# Mutating a minibinder against a DUF3617 family protein

The target is a DUF3617 family protein from Parvularcula marina.

Target sequence: MSIFLGLLAGMTLLGQTDAGTLYARDFQGEFAPKGSCAMPTEHWVFTAREVTQGKIACQVASLSSQDGHVVVATRNCTKNGQPLPDRHYSLDLMSEDMVKVQVGETASLLQRCPTNR

Starting binder: QQQQFYQQFAEQYAEEYYEQQQENEEEYYGGGARVRIRRRRRRGRELYEFYLEAGGRRYRVRILRRYFDREFPSRSARRQFIRLLFAFARRAAQ

This is the structural model for those sequences.
Amino acid sequence: MSIFLGLLAGMTLLGQTDAGTLYARDFQGEFAPKGSCAMPTEHWVFTAREVTQGKIACQVASLSSQDGHVVVATRNCTKNGQPLPDRHYSLDLMSEDMVKVQVGETASLLQRCPTNR
Amino acid sequence: QQQQFYQQFAEQYAEEYYEQQQENEEEYYGGGARVRIRRRRRRGRELYEFYLEAGGRRYRVRILRRYFDREFPSRSARRQFIRLLFAFARRAAQ
Repeated sequence: MSIFLGLLAGMTLLGQTDAGTLYARDFQGEFAPKGSCAMPTEHWVFTAREVTQGKIACQVASLSSQDGHVVVATRNCTKNGQPLPDRHYSLDLMSEDMVKVQVGETASLLQRCPTNR
Repeated sequence: QQQQFYQQFAEQYAEEYYEQQQENEEEYYGGGARVRIRRRRRRGRELYEFYLEAGGRRYRVRILRRYFDREFPSRSARRQFIRLLFAFARRAAQ
């Protein structure tokens, strides 16, 4: 009874939509290395359903978060139509408009690009 | 590779600023350069602002407090970052 009440009373209410909320608030959009927002080939694009990174495209499979850090697990990745292994993107907000993105052992510094260029 | 990452961060994202009097929480000096650190809140987020001064040039680097405290959790780790800022400031003054 008490465990069920605890789940009903608060644990099932929205409390950990934090990953989706953080992802949408801080990490969805177009990003590029500084000075490269005018070059589409340098773009990293994060949406609710897809991550693209140059010629790589992946489907978002799940999101998790810890302390403002978001991991985007993806699947069905391709590069130029060729299958790639599943990738996950670790996203970390370094400043208001700059993101550290880590894939494997590689970390990239990206700045958010202006919308509606 | 962490050092090169943060060196790139400083070089690409340090911003020149127009100076005004500011309260400082910490200050460091060496080699003709000065680094000052201030806590700020902007849009509901806590930030550190690092103010760099060397050779008549003034730069500012902003980093979220949550990120910085996690990445540099000890005093010695913070001093390493500050040494990177000094290196940047001295190079920029040349």

All structures and effects on binding here are a prediction model's presumably reasonable guesses, not measurements.

## Step 1: E25→L + I63→L + R75→E + R78→Q

Problem: Binder I63, on strand 4, grazes target M94, while E25 on strand 1 and R75 and R78 on helix 3 make no steady contact. What does mutating all four do?

Solution: The modelled interaction gets stronger, and the mutations are kept. L63 now packs against target M94, perhaps because leucine, branching farther from the backbone, fits the methionine better. The other three still make no lasting contact, and no single mutation can take the credit.

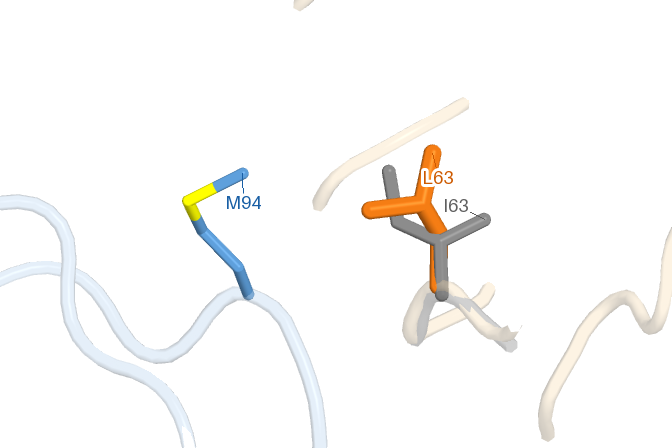
I63→L beside target M94, with the old side chain gray, the new one orange and the target blue. Here and below, any dashes link polar atoms that lie close in one sampled model; the text goes by what most predictions agree on, which may be fewer bonds.

## Step 2: E16→P + I37→V + L63→I + F88→Y

Problem: Binder L63 rests on target M94. Loop residue E16, I37 on strand 2 and F88 on helix 3 have no regular partner. How does this set compare with the best design so far?

Solution: The prediction is about level, so nothing is adopted. I63 only skims target M94, but binder Y6 now packs there and V37 meets target F4. These gains may offset the loss.

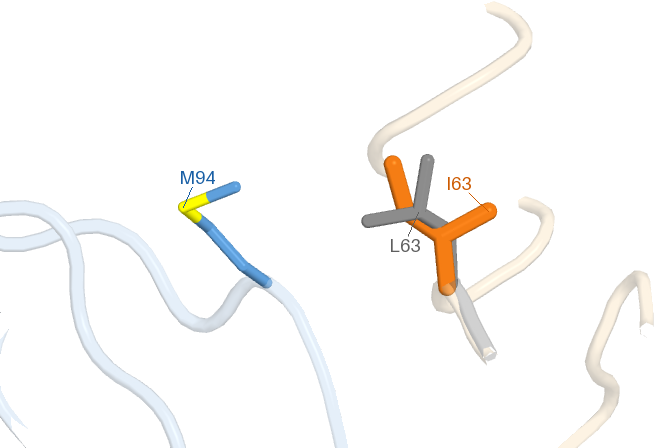
L63→I beside target M94, with the old binder laid onto the new pose.

## Step 3: Y6→F + A10→F + L63→I + Y67→F

Problem: On binder helix 1, Y6 brushes target M94 and K100, and A10 has no steady contact. L63 packs against target M94, and Y67 on helix 2 against target D92, M94 and K100. What follows from these mutations?

Solution: Little changes in the prediction, and they are set aside. F67 keeps the same partners, suggesting that the ring matters more than the hydroxyl. F6 and I63 touch target M94 only lightly.

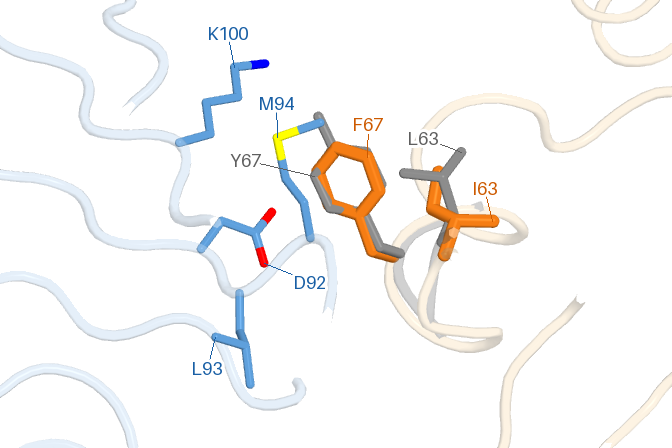
Y67→F + L63→I with target D92, L93, M94 and K100.

## Step 4: F5→L + Y6→L + L63→W + R66→Y

Problem: Binder F5, on helix 1, lies against target M94, K100, A107 and L109. Y6 and L63 also reach M94, and R66 on helix 2 grazes target D67 and G68. How does redistributing the aromatic rings fare?

Solution: It comes out far behind in the prediction and is dropped. The binder can no longer be placed reliably. Losing the F5 ring or crowding target M94 with tryptophan could be responsible.

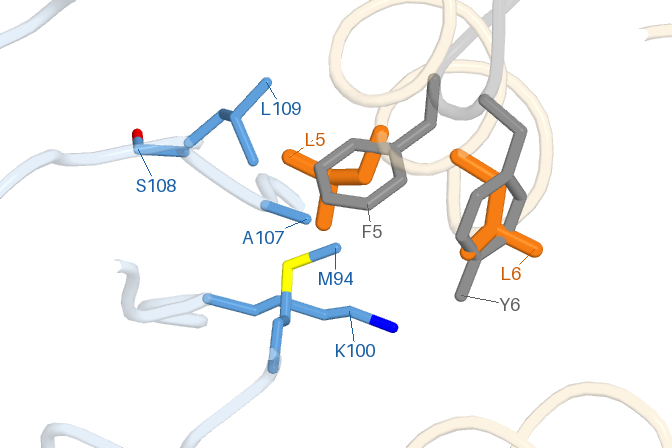
F5→L + Y6→L with target M94, K100, A107, S108 and L109.

## Step 5: Q22→K

Problem: Binder Q22 sits in a loop without a steady target contact. What does a positive charge do here?

Solution: Lysine comes out ahead in the prediction and is carried forward. It gains no partner, and binder Q12 stops packing against target K34, so the contacts do not explain the gain.

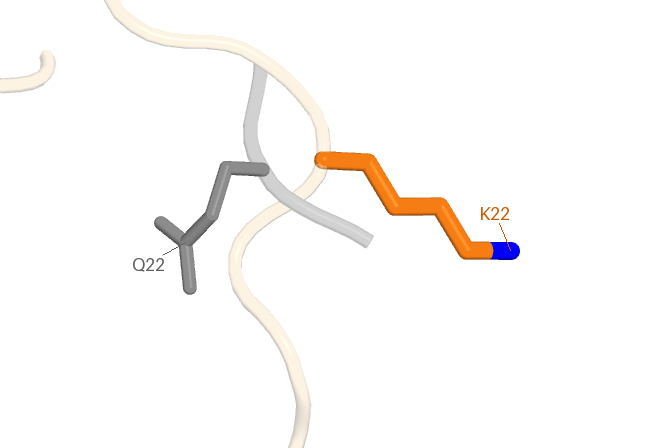
Q22→K, with no target residue close enough to draw.

## Step 6: Y6→F + L63→I + L84→R + A92→R

Problem: Binder Y6 skims target M94 and K100, and L63 leans on M94. L84 and A92, on binder helix 3, do not engage the target. What is the combined effect?

Solution: The modelled interaction gets much weaker, with no dependable bound arrangement, and the variant is discarded. Y6→F + L63→I was tolerated in step 3, which casts suspicion on the arginines. They might disturb how helix 3 packs within the binder.

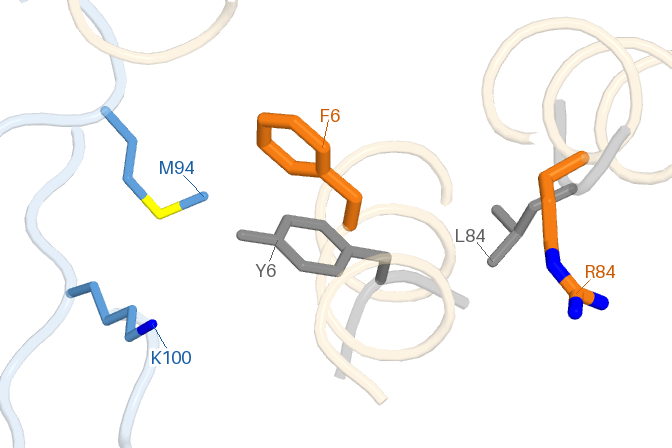
Y6→F + L84→R with target M94 and K100.

## Step 7: Y28→F + L84→I

Problem: Neither Y28 on binder strand 1 nor L84 on helix 3 touches the target consistently. What comes of removing a hydroxyl and moving a branch?

Solution: The modelled interaction strengthens, making this the best design so far. Neither new residue has a steady target contact to account for it. An adjustment of the binder's own packing is one possibility.

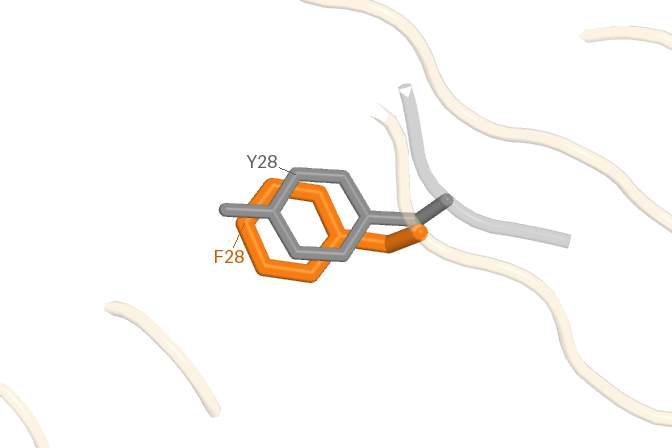
Y28→F, with no target residue near enough to show.

## Step 8: I37→V + L47→Y

Problem: Binder I37 has no regular partner, and L47 on strand 3 just reaches target E96. What happens when one shrinks and the other becomes aromatic?

Solution: The prediction is roughly a tie, and the best design so far stands. V37 packs against target F4 and L7, while Y47 grazes target S95 and E96. Binder E26 and F28 also meet F4, and E26 bonds to the target's G6 backbone. Binder Y13 loses its hydrogen bond to target K34, possibly offsetting the gains.

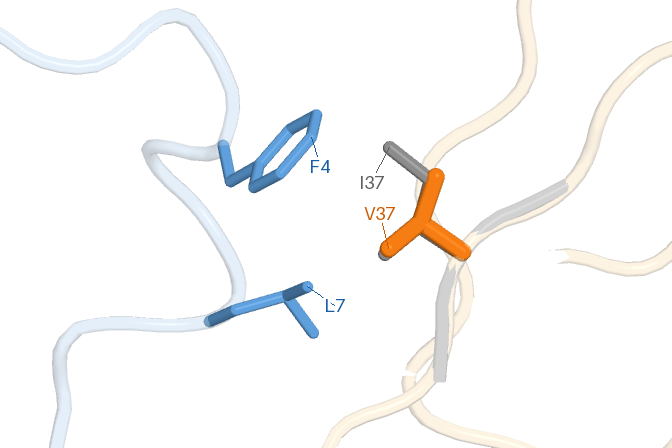
I37→V with target F4 and L7, the old binder laid onto the new pose.

## Step 9: Q21→P + I37→V + L47→Y + R66→N

Problem: The same pair returns with mutations at binder Q21, a loop residue lacking steady contact, and R66, which brushes target D67 and G68. How do the four fare together?

Solution: They come out ahead in the prediction, and all are kept. Y47 now packs against target S95 and hydrogen-bonds to the backbone of E96, and N66 skims target D67. Binder V37 and E26 engage target F4 and L7, with E26 again bonding to G6. Binder F9 loses its packing on target L109, Y13 its bond to target K34, and R42 its salt bridge to target E96.

Comparison with step 8 points to P21, N66 or both, possibly working with the other two. Proline may stiffen the loop, though it has no target partner.

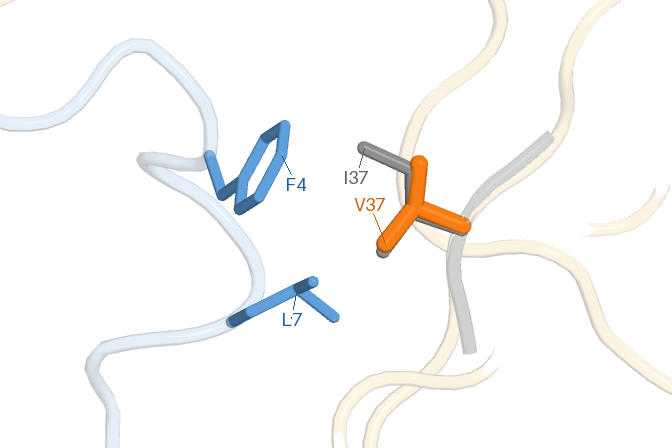
I37→V near target F4 and L7, the old binder overlaid on the new pose.

## Step 10: Y29→E

Problem: Binder Y29, on strand 1, makes no lasting target contact. Does trading its ring for an acid matter?

Solution: The modelled interaction holds steady, and tyrosine stays. E29 finds no partner either, so this position probably contributes little to the interface.

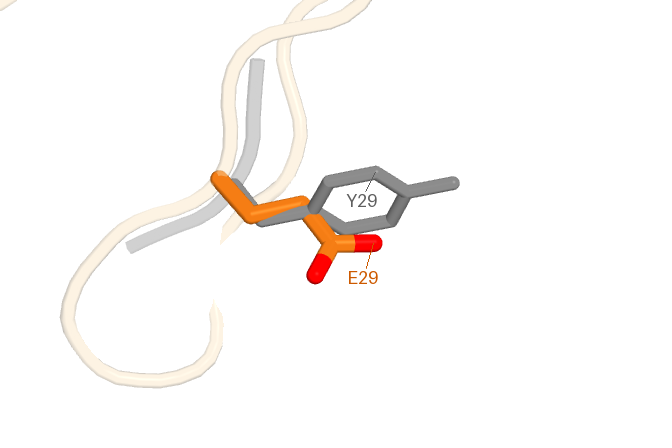
Y29→E, with no target residue within drawing range.

## Step 11: Y18→E + E26→A

Problem: Binder E26, on strand 1, lies against target F4 and L7 and hydrogen-bonds to the G6 backbone. Y18, in a binder loop, has no steady partner. What does replacing both do?

Solution: The prediction hardly moves, and neither is adopted. Neither new residue engages the target. Binder V37 loses target L7, and binder R39 loses its bonds to the backbone of target L7 and A9. These contacts appear dispensable.

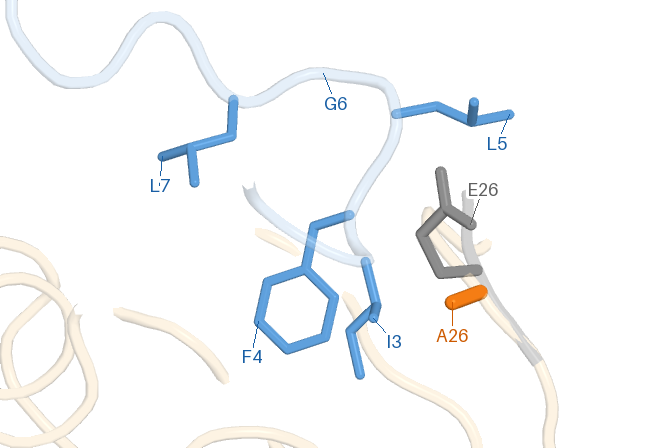
E26→A with target I3, F4, L5, G6 and L7.

## Step 12: E26→I + E46→I

Problem: Binder E26 contacts target F4, G6 and L7, while E46 on strand 3 grazes target T12. How do isoleucines compare with these acids?

Solution: They draw about level in the prediction, so the glutamates remain. I26 keeps only target F4, I46 has no regular contact, and binder I82 leaves F4. New packing of binder Y67 on target L93 and binder R70 on target D67 may compensate.

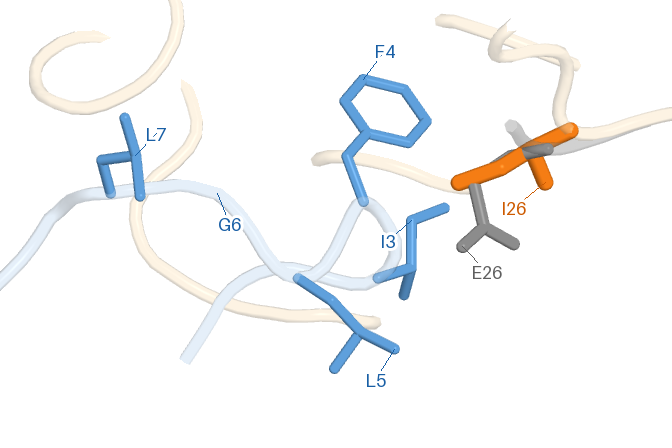
E26→I beside target residues I3 through L7.

## Step 13: R45→N + E46→I + L63→V + E71→Q

Problem: Binder R45, on strand 3, forms a salt bridge with target D26 near the positive R25. Binder E71, on helix 2, forms one with target K100. E46 skims target T12, and L63 packs against target M94. What do smaller or neutral side chains bring?

Solution: The modelled interaction gets far weaker, and the set is rejected. N45 and I46 have no steady contact, V63 scarcely reaches M94, and Q71 makes only a hydrogen bond to K100. Binder E26 and V37 lose target L7, and binder F9 replaces Q8 on target L109. The missing salt bridges and looser packing are plausible causes, though none is tested alone.

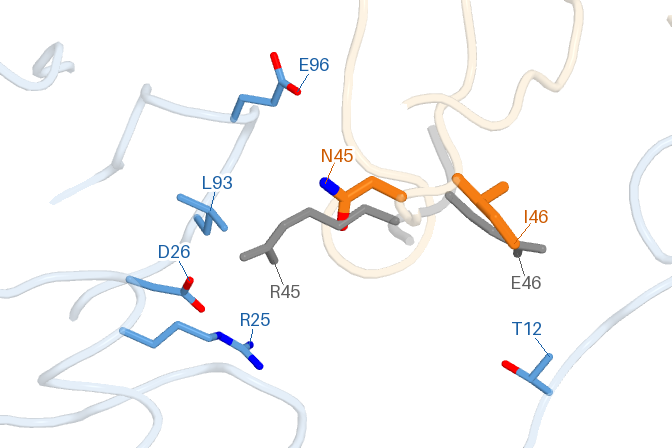
R45→N + E46→I with target T12, R25, D26, L93 and E96.

## Step 14: Y18→P + E26→A + E75→R + F86→L

Problem: By now binder E75 rests on target M1 and I3, and E26 contacts target F4, G6 and L7. Binder Y18 and F86, the latter on helix 3, lack partners. Where does this combination land?

Solution: It finishes about even in the prediction and is not kept. A26 only brushes target I3, and R75 target S2. Binder V37 and R39 lose the same contacts as in step 11, while Q78 gains target F4. The target's N-terminal stretch seems to accept several arrangements.

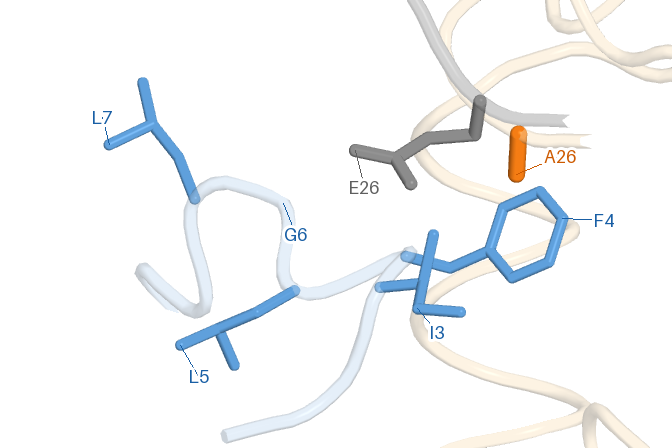
E26→A alongside target residues I3 through L7.

## Step 15: E26→V + L63→I

Problem: Binder E26 touches target F4, G6 and L7, and L63 sits against target M94. What if both side chains branch next to the backbone?

Solution: The pair comes out behind in the prediction and is dropped. V26 retains only target L7, and I63 has little contact with M94. Comparable losses were tolerated in steps 2, 3 and 11, so the cost may lie in combining them, or in making them in this particular design.

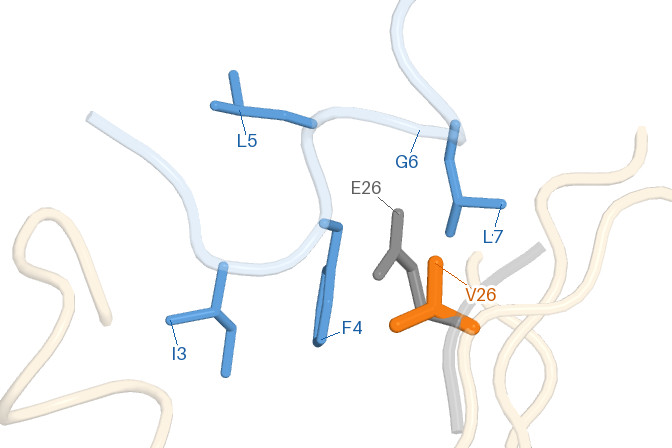
E26→V with target I3, F4, L5, G6 and L7.

## Step 16: Y6→D + Q12→R + R45→M + Y67→H

Problem: On binder helix 1, Y6 grazes target M94 and K100, and the Q12 backbone hydrogen-bonds to target K34. R45 pairs with target D26, and Y67 covers target D92 and M94. How does this redistribution of charge perform?

Solution: The modelled interaction weakens sharply, and nothing is carried forward. With no trustworthy placement, new contacts cannot be read. More polar groups around the hydrophobic M94, or the loss of D26's positive partner, may be to blame.

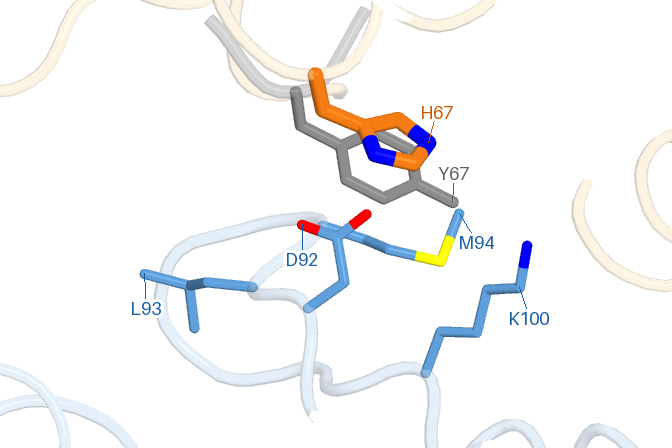
Y67→H with target D92, L93, M94 and K100.

## Step 17: Y13→R + Y47→R + R70→Q + E71→D

Problem: Binder Y13, on helix 1, packs against target K34, M98, L109 and Q111, and Y47 meets target S95 and E96. On helix 2, R70 contacts target D67 and H69 and forms a salt bridge with D92, while E71 pairs with target K100. What results from replacing them?

Solution: The variant falls far behind in the prediction and is discarded, its position on the target uncertain. R13 would bring positive charge to a largely hydrophobic patch beside a lysine, Q70 cannot form a salt bridge, and D71 has a shorter reach. Any of the four mutations could contribute.

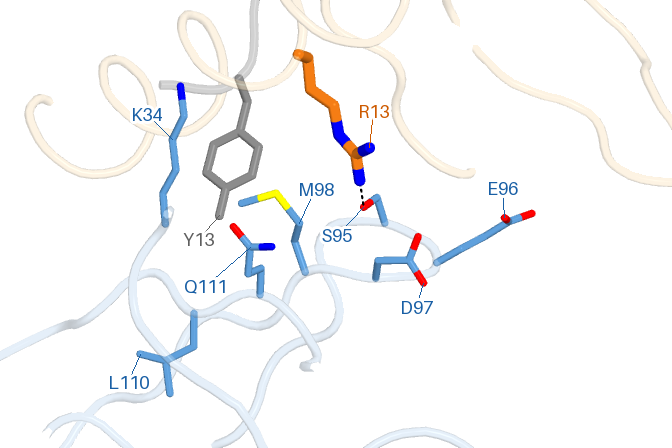
Y13→R with target residues including K34, M98, L110 and Q111.

## Step 18: E16→P

Problem: Binder E16 lies in a loop with no steady target contact. What does proline do on its own?

Solution: The modelled interaction is essentially unchanged, and glutamate stays. P16 has no partner either, and restricting the backbone here seems to offer little.

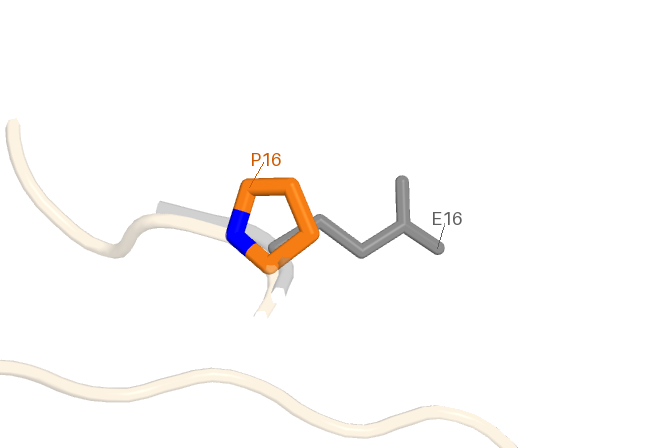
E16→P, with no target residue close enough to appear.

## The final design and what this target wants

The best design overall comes from step 9 and is far ahead of the start in the prediction. It carries Q21→P + Q22→K + E25→L + Y28→F + I37→V + L47→Y + I63→L + R66→N + R75→E + R78→Q + L84→I.

Final binder: QQQQFYQQFAEQYAEEYYEQPKENLEEFYGGGARVRVRRRRRRGREYYEFYLEAGGRRYRVRLLRNYFDREFPSESAQRQFIRILFAFARRAAQ

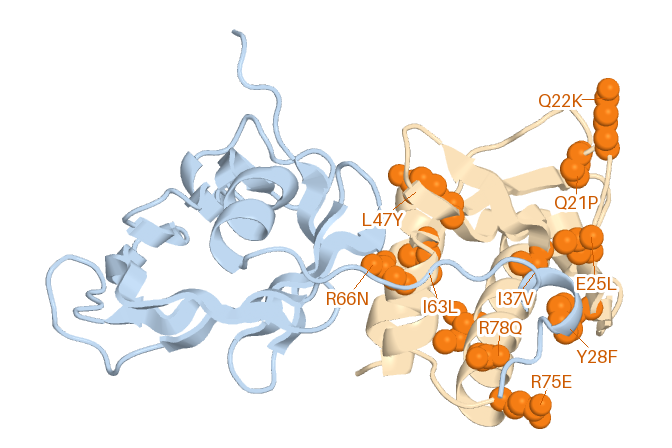
The final complex, with the target pale blue, the binder pale orange and side chains that differ from the start as orange spheres.

The predictions favor hydrophobic cover for target M94, M98 and L109, supplied by binder aromatics F5, F9 and Y13, leucine at 63, and tyrosine or phenylalanine at 67. Binder L64 adds a backbone hydrogen bond to target M94, and Y47 extends the interface over target S95 and E96. Around this patch they favor complementary charges: binder R45 with target D26, R70 with target D92, and E71 with target K100. Binder R43 also pairs with target E96.

A second surface, including binder L25, F28, V37, Y48, F50, F68 and I82, offers hydrophobic side chains to target I3, F4 and L7. Its neighbours, binder positions 26 and 75, appear more forgiving.

The predictions argue against sets of mutations that strip rings from the central patch, crowd it, put charge into it or remove its surrounding salt bridges, and against arginines at binder 84 and 92 together. Each large loss involves several mutations, so these cautions apply to combinations more firmly than to any one residue.